# A nanobody against the helical face of an anti-sigma factor antagonist

A glycine lay on an exposed helix of the target, an anti-sigma factor antagonist from Bacillales. Having no side chain, it left a shallow dip among larger neighbours, with several isoleucines to one side and a serine and an aspartate near the start of the helix.

The target sequence was: MFTFNIIRENEDNAVIYFLGDLDIEVTEMMEDEIFPSLQSFKTIDINLSNVPFVDSTGIGLLINLIETLKKDEVVITISDVAPQVKDIFEIIQLPDILGHETFK

The starting nanobody was: QLQLVESGGGLVQPGGSLRLSCEASGFISDSDFMAWYRQAPGKQRELVAFIWKTRLKTYADSVKGRFTISRDNAKNTVYLQMNSLRPEDTAIYYCAKLQDTPSGEFKLYWGKGTPVTVSS

This is the structural model for those sequences.
Amino acid sequence: MFTFNIIRENEDNAVIYFLGDLDIEVTEMMEDEIFPSLQSFKTIDINLSNVPFVDSTGIGLLINLIETLKKDEVVITISDVAPQVKDIFEIIQLPDILGHETFK
Amino acid sequence: QLQLVESGGGLVQPGGSLRLSCEASGFISDSDFMAWYRQAPGKQRELVAFIWKTRLKTYADSVKGRFTISRDNAKNTVYLQMNSLRPEDTAIYYCAKLQDTPSGEFKLYWGKGTPVTVSS
Repeated sequence: MFTFNIIRENEDNAVIYFLGDLDIEVTEMMEDEIFPSLQSFKTIDINLSNVPFVDSTGIGLLINLIETLKKDEVVITISDVAPQVKDIFEIIQLPDILGHETFK
Repeated sequence: QLQLVESGGGLVQPGGSLRLSCEASGFISDSDFMAWYRQAPGKQRELVAFIWKTRLKTYADSVKGRFTISRDNAKNTVYLQMNSLRPEDTAIYYCAKLQDTPSGEFKLYWGKGTPVTVSS
């Protein structure tokens, strides 16, 4: 079962940990819980160390979250990406779209 | 086997427009990742636009505001509308589909490409 945990570093900065597989089952949680919880921060790091598997739907959900937050001028980074997820990001050339600095 | 066939490329003057089409020989699901990439002479292939479902559309910074990706699932077709074309948009444009596997390995399937030249 997928879940998340937000660690507030200060009033403006947070780290969100995703836990579990990132797939279509995450759709409602992403829209109804994750995105609203993140809108008040100025800087967010998305930690993927506990995300061992993504599918194409999960990748779409992640990109949508990031692009939507960027429209609200939130600075987004992604950290601790598992090797197989990192390979997928490179296959689609996501760092070229989102900026290499996004990926820690 | 899935085949992706691009069309609509050609020679166009700066400021002009082209609409690229990508027809798939098989069914395209709303959940399939579909994209346009391009490769200019001497450069690596780069992502131009990505569409997932009908609403999530992402663009490379160099084309934002000028290019629009869309899809027509009834026709198994993805489009790239290219407006305000510039010489630096000159490239071979490729349609792509990201194929999921049960093990989490991903493969990108490519079309043959359609050349676009923007020149006076």

All structures and outcomes described here came from model predictions, and none was measured in an experiment. Residues were numbered sequentially along each chain, without an antibody numbering scheme. Each trial made one mutation in the template, meaning the best design so far, and was judged against it.

## CDR2 over the glycine

Trial 1 made W52->Y in CDR2, and computed binding went down sharply. The binder's W52 had lain across target T57, G60 and L61, whereas the tyrosine variant could not be placed reliably on the target. A glycine lets a flat ring come close to a helix backbone, and the broad indole probably covered this dip better than a smaller phenol could.

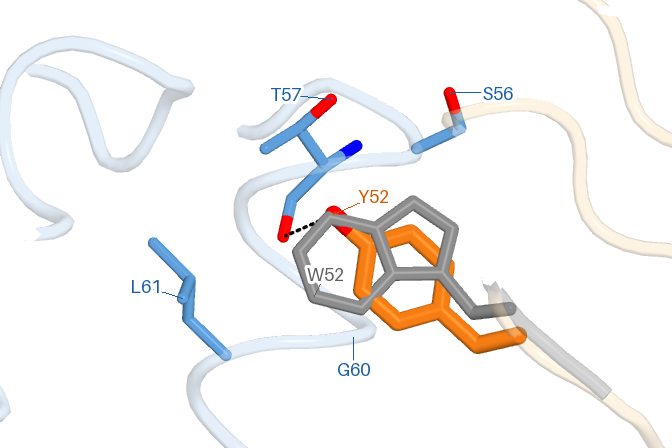
W52->Y is shown beside target S56, T57, G60 and L61, with the old side chain in gray, the new one in orange and the target's residues in blue. The close-ups each come from a single predicted structure, whose polar contacts are dashed; only those that persist from model to model count as bonds in the text.

## CDR3 and CDR1 side chains

In trial 2, P102->L in CDR3 left computed binding about the same. Neither proline nor leucine kept up a contact with the target, so the added hydrophobic surface apparently had nothing to rest against. The template kept P102.

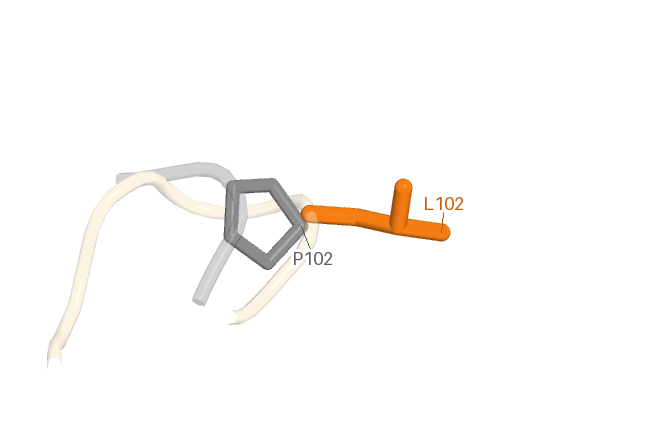
P102->L is shown with no target residue near enough to be drawn.

Trial 3, S31->D in CDR1, gave a comparable predicted binder. The serine had only grazed target S56 and T57, and the aspartate brushed those residues and I24. A charge at such a rim position could probably stay in water, at little cost or benefit. S31 was retained.

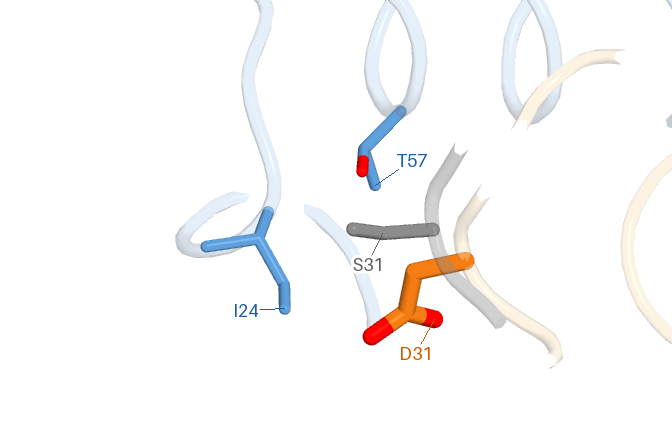
S31->D is shown near target I24 and T57.

## CDR2 along the helices

With T58->L in CDR2, trial 4 was predicted to bind much more tightly. The threonine had rested against target I97, and the leucine reached both I97 and E67. Contacts also appeared elsewhere: binder W52 met target N64, binder L56 met E67, and binder F106 met F53.

Leucine is longer than threonine and has no hydroxyl to satisfy, which suits it to an isoleucine and the carbon stem of a glutamate. The wider changes suggested that it also helped seat the neighbouring side chains. This variant became the template.

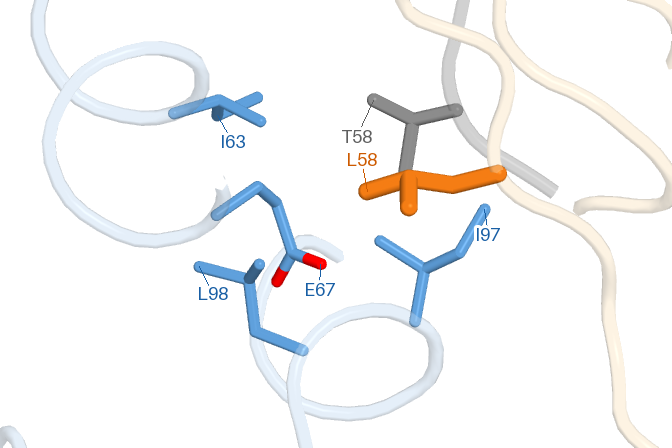
T58->L is shown among target I63, E67, I97 and L98.

Trial 5 repeated W52->Y on the new template and produced a poorer predicted binder. Tryptophan had covered target G60, L61 and N64, but tyrosine held only G60 and N64. In CDR3, binder F106 also lost target F53, and binder L108 lost I91. The penalty was smaller than in trial 1, perhaps because L58 now helped hold the binder in place. W52 stayed.

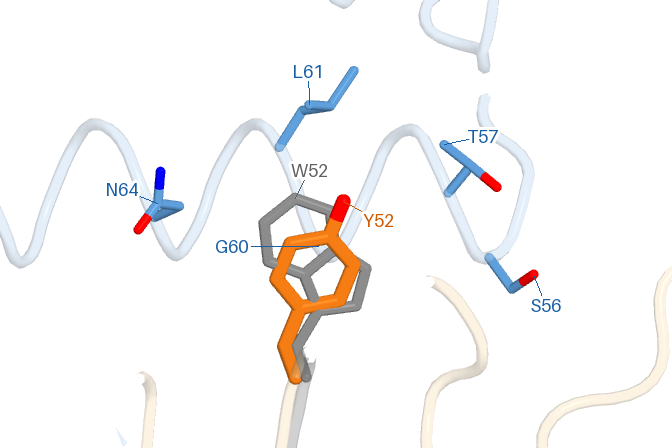
W52->Y is shown against target G60, L61 and N64.

## CDR3 at the start of the helix

Trial 6 introduced D100->S in CDR3, which was expected neither to help nor to hurt. The aspartate had hydrogen-bonded to the side chain and backbone of target S56, while lying against the like-charged D55. Serine made no lasting contact. Losing the hydrogen bonds may have been offset by relief from repulsion, or these interactions may have been worth little to begin with. The template kept D100.

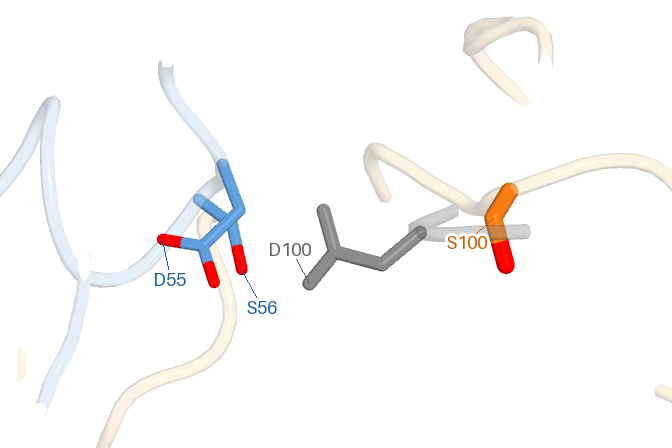
D100->S is shown next to target D55 and S56.

After F106->Y in trial 7, computed binding was essentially unchanged. This CDR3 phenylalanine had touched target F53, V54, D55 and I88. Tyrosine kept all but D55 and added a hydrogen bond to the backbone of V54, while binder L98 gained target I88. A hydroxyl must give up water to make such a bond, which may explain the lack of a net gain. The mutation was not carried forward.

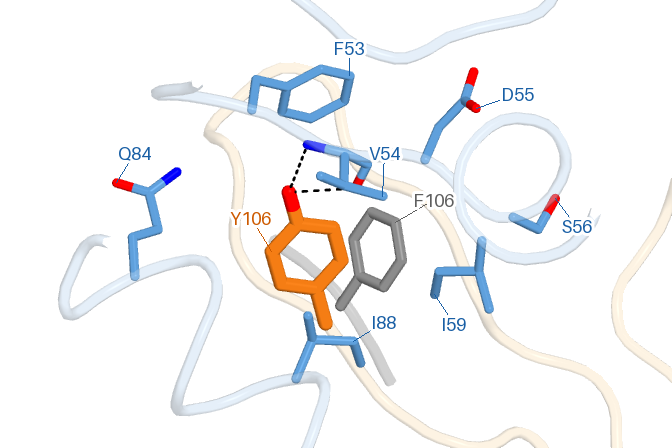
F106->Y is shown with target F53, V54, D55 and I88 among the surrounding residues.

## The three CDRs around target S56 and G60

Trial 8, W52->S, was predicted to bind far more weakly. The tryptophan's contacts with target G60, L61 and N64 gave way to a complex with no dependable arrangement. Serine was presumably much too small to cover the dip, where the target supplied no side chain of its own. The template was left as it was.

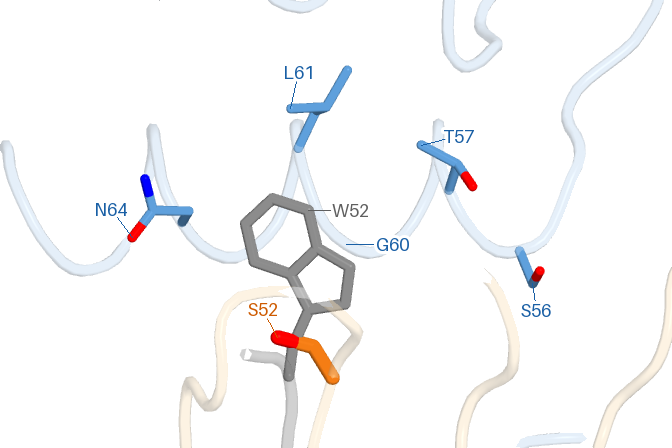
W52->S is shown facing target G60, L61 and N64.

Trial 9 placed F33->I in CDR1, and computed binding held about level. Phenylalanine had leaned on target I92. Isoleucine instead lay against S56 and I59, with a backbone hydrogen bond to S56. Meanwhile binder W52 lost target N64, binder F106 lost F53, and binder L108 lost I92. One nonpolar side chain seemed to have replaced another in an even trade of contacts, and F33 remained.

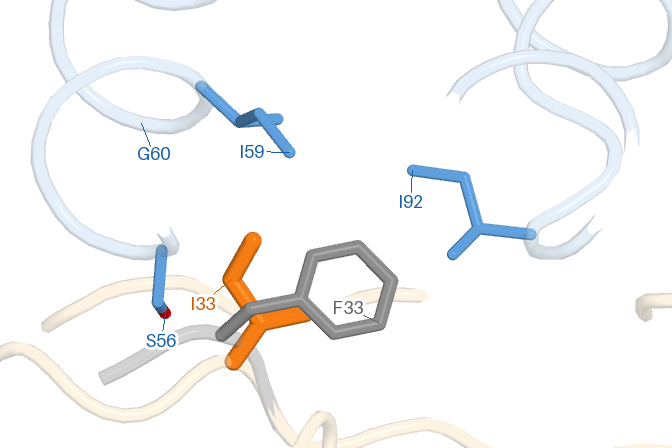
F33->I is shown with target S56, I59, G60 and I92.

D100->N, in trial 10, made no appreciable difference to predicted binding. Asparagine removed the charge beside target D55, but it lost the hydrogen bonds to S56 and only skimmed F53, D55 and S56. Together with trial 6, this suggested that the aspartate's hydrogen bonds, however tidy they looked, brought little net benefit. D100 again stayed.

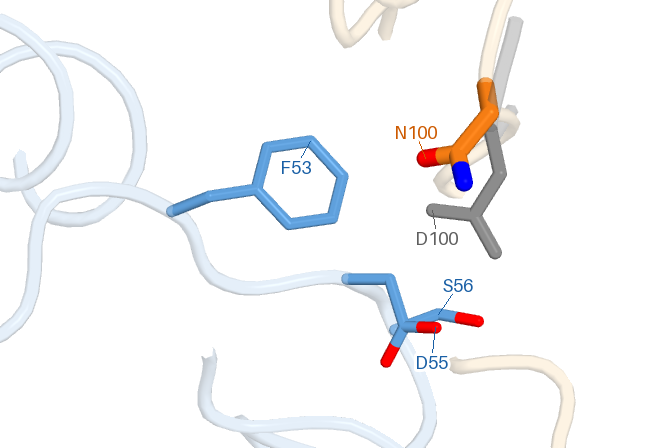
D100->N is shown near target F53, D55 and S56.

In trial 11, W52->D was expected to hurt severely. Where tryptophan had spanned target G60, L61 and N64, the aspartate variant had no trustworthy binding geometry. A short carboxylate offers little nonpolar surface and is costly to remove from water, both likely drawbacks on this patch. The mutation was discarded.

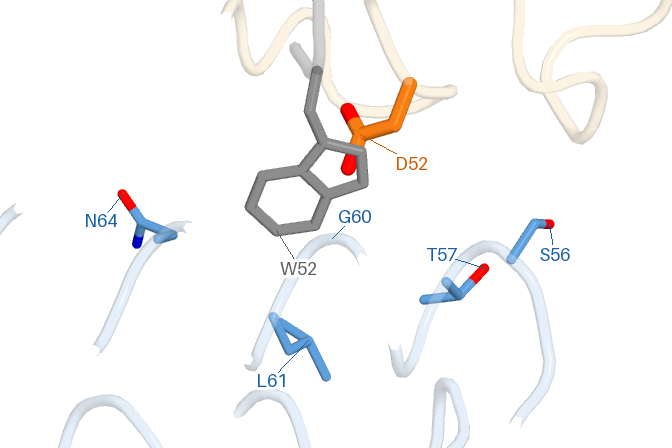
W52->D is shown over target G60, L61 and N64.

Trial 12 made W52->Q, and computed binding went down. Glutamine exchanged the packing against target G60, L61 and N64 for a hydrogen bond to the backbone of S56. Binder L56 shifted from target E67 to G60, and binder L58 picked up target L98. Glutamine's length may explain why it fared less badly than serine or aspartate, but its polar bond apparently could not replace a broad ring. The template retained W52.

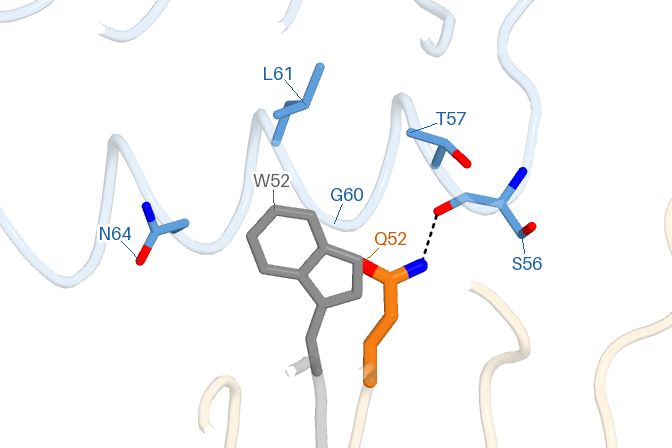
W52->Q is shown alongside target S56, G60, L61 and N64.

Trial 13, F33->N, yielded a much poorer predicted binder. Asparagine gave up the contact with target I92 and hydrogen-bonded to S56. CDR2 was disturbed too: binder F50 lost target I63, and W52 gained I63 while losing L61 and N64. Since isoleucine had been tolerated here, the amide's polarity was a likelier cause than the loss of the ring. F33 was kept.

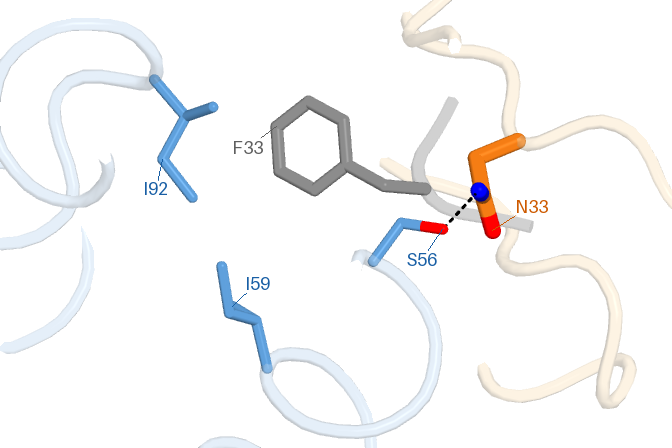
F33->N is shown beside target S56, I59 and I92.

## CDR3 between the target's loop and I88

In trial 14, the F106->L variant was predicted to bind more tightly. Leucine kept the contacts with target V54, D55 and I88, and touched S56 in place of F53. Binder F33 also gained target I59, and binder D100 no longer pressed against D55.

Phenylalanine and tyrosine had performed alike here, so a smaller, branched side chain may simply have fitted the space better than either ring. Looser contact between the aspartates could also have contributed. L106 joined L58 in the template.

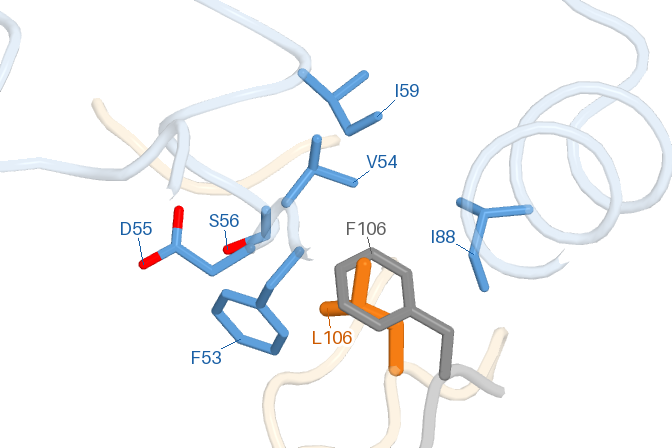
F106->L is shown amid target F53, V54, D55, S56 and I88.

## CDR2 and CDR1 beside the isoleucines

Trial 15 introduced F50->W in CDR2, which was expected to hurt. Phenylalanine had sat against target I63. Tryptophan kept I63 and extended to G60, but binder F33 lost target I59. The larger ring may have crowded a surface that W52 already occupied, so reaching further did not mean fitting better. F50 stayed in the template.

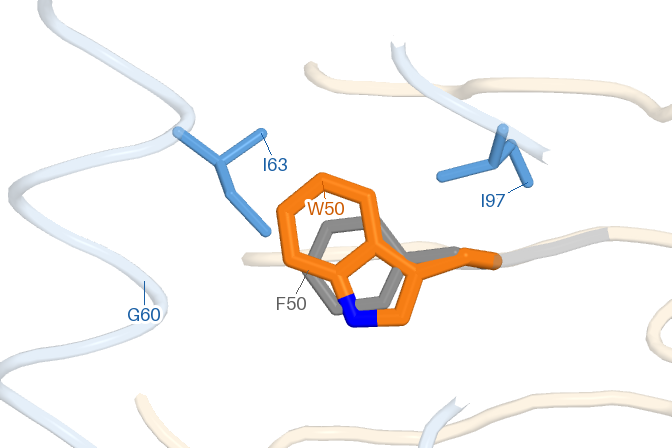
F50->W is shown with target G60, I63 and I97.

With F33->P in trial 16, computed binding went up. Phenylalanine had contacted target I59 and I92, whereas proline rested against S56. Elsewhere, binder L98 took up target I59 and binder L58 reached target L98. Proline's own contact did little to explain the gain. Its compact, nonpolar ring may have let those leucines settle closer, or it may have steadied the CDR1 backbone. P33 entered the template.

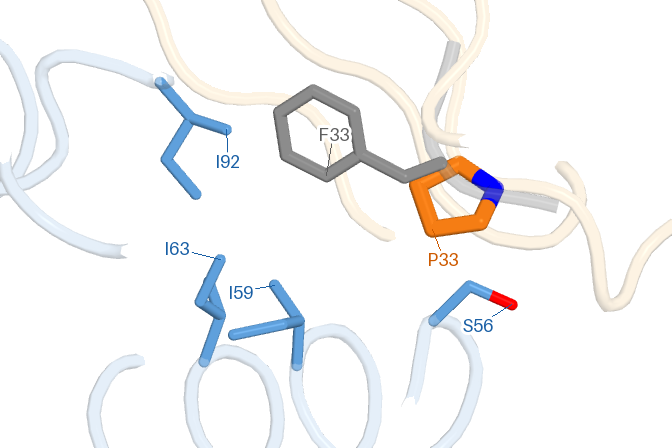
F33->P is shown near target S56, I59, I63 and I92.

Trial 17, P33->Y, was predicted to bind much more weakly. Tyrosine touched target I92 instead of S56. Binder L58 lost target I63 and L98, and binder D100 lost its packing against S56. Renewed bulk may have undone the closer fit. Because asparagine had also fared badly, a polar group near these isoleucines seemed a further liability. The template kept P33.

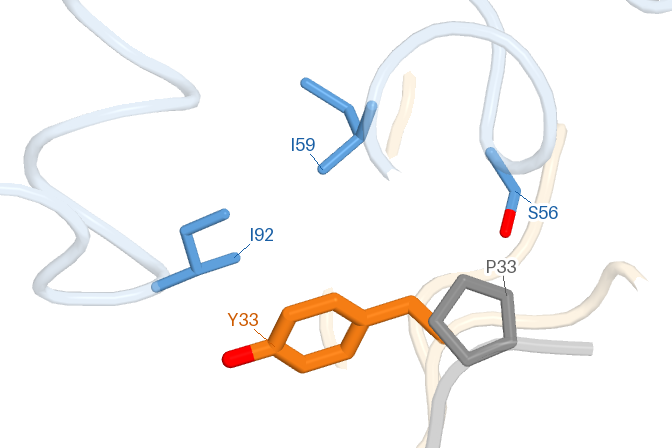
P33->Y is shown against target S56, I59 and I92.

## The whole interface

The best design was the template from trial 16, carrying F33->P/T58->L/F106->L. It was a far better predicted binder than the start, and its interface was modelled with confidence.

Its sequence was: QLQLVESGGGLVQPGGSLRLSCEASGFISDSDPMAWYRQAPGKQRELVAFIWKTRLKLYADSVKGRFTISRDNAKNTVYLQMNSLRPEDTAIYYCAKLQDTPSGELKLYWGKGTPVTVSS

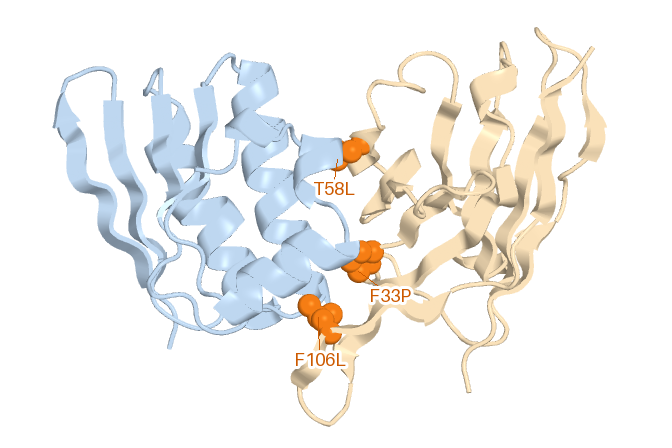
The whole final complex is shown with the target in pale blue, the binder in pale orange and the side chains that differ from the start as orange spheres.

## What this target wanted from a binder

The predictions favored a largely nonpolar binding face, with each side chain sized to its place. In CDR2, this meant tryptophan at binder position 52 over target G60, L61 and N64, phenylalanine at 50 against I63, and leucine at 58 reaching target I63, E67, I97 and L98. Position 33 accepted nonpolar residues and did best with proline, while leucine at 106 did better than either aromatic tried.

Other modelled contacts were never tested by mutation. Binder L56 lay along target I63, N64 and E67, and binder L98 and L108 together covered target I59, I91 and I92. In the framework, Y37 hydrogen-bonded to the backbone of target I92, and the backbones of R45 and L47 bonded to Q93. Binder positions 31, 100 and 102 were indifferent to the mutations tried.

The predictions argued against smaller or more polar residues at binder position 52, a larger ring at 50, and asparagine or tyrosine at 33. No mutation that added a hydrogen bond raised computed binding. They favored keeping the broad ring over the glycine and fitting compact, nonpolar side chains around it.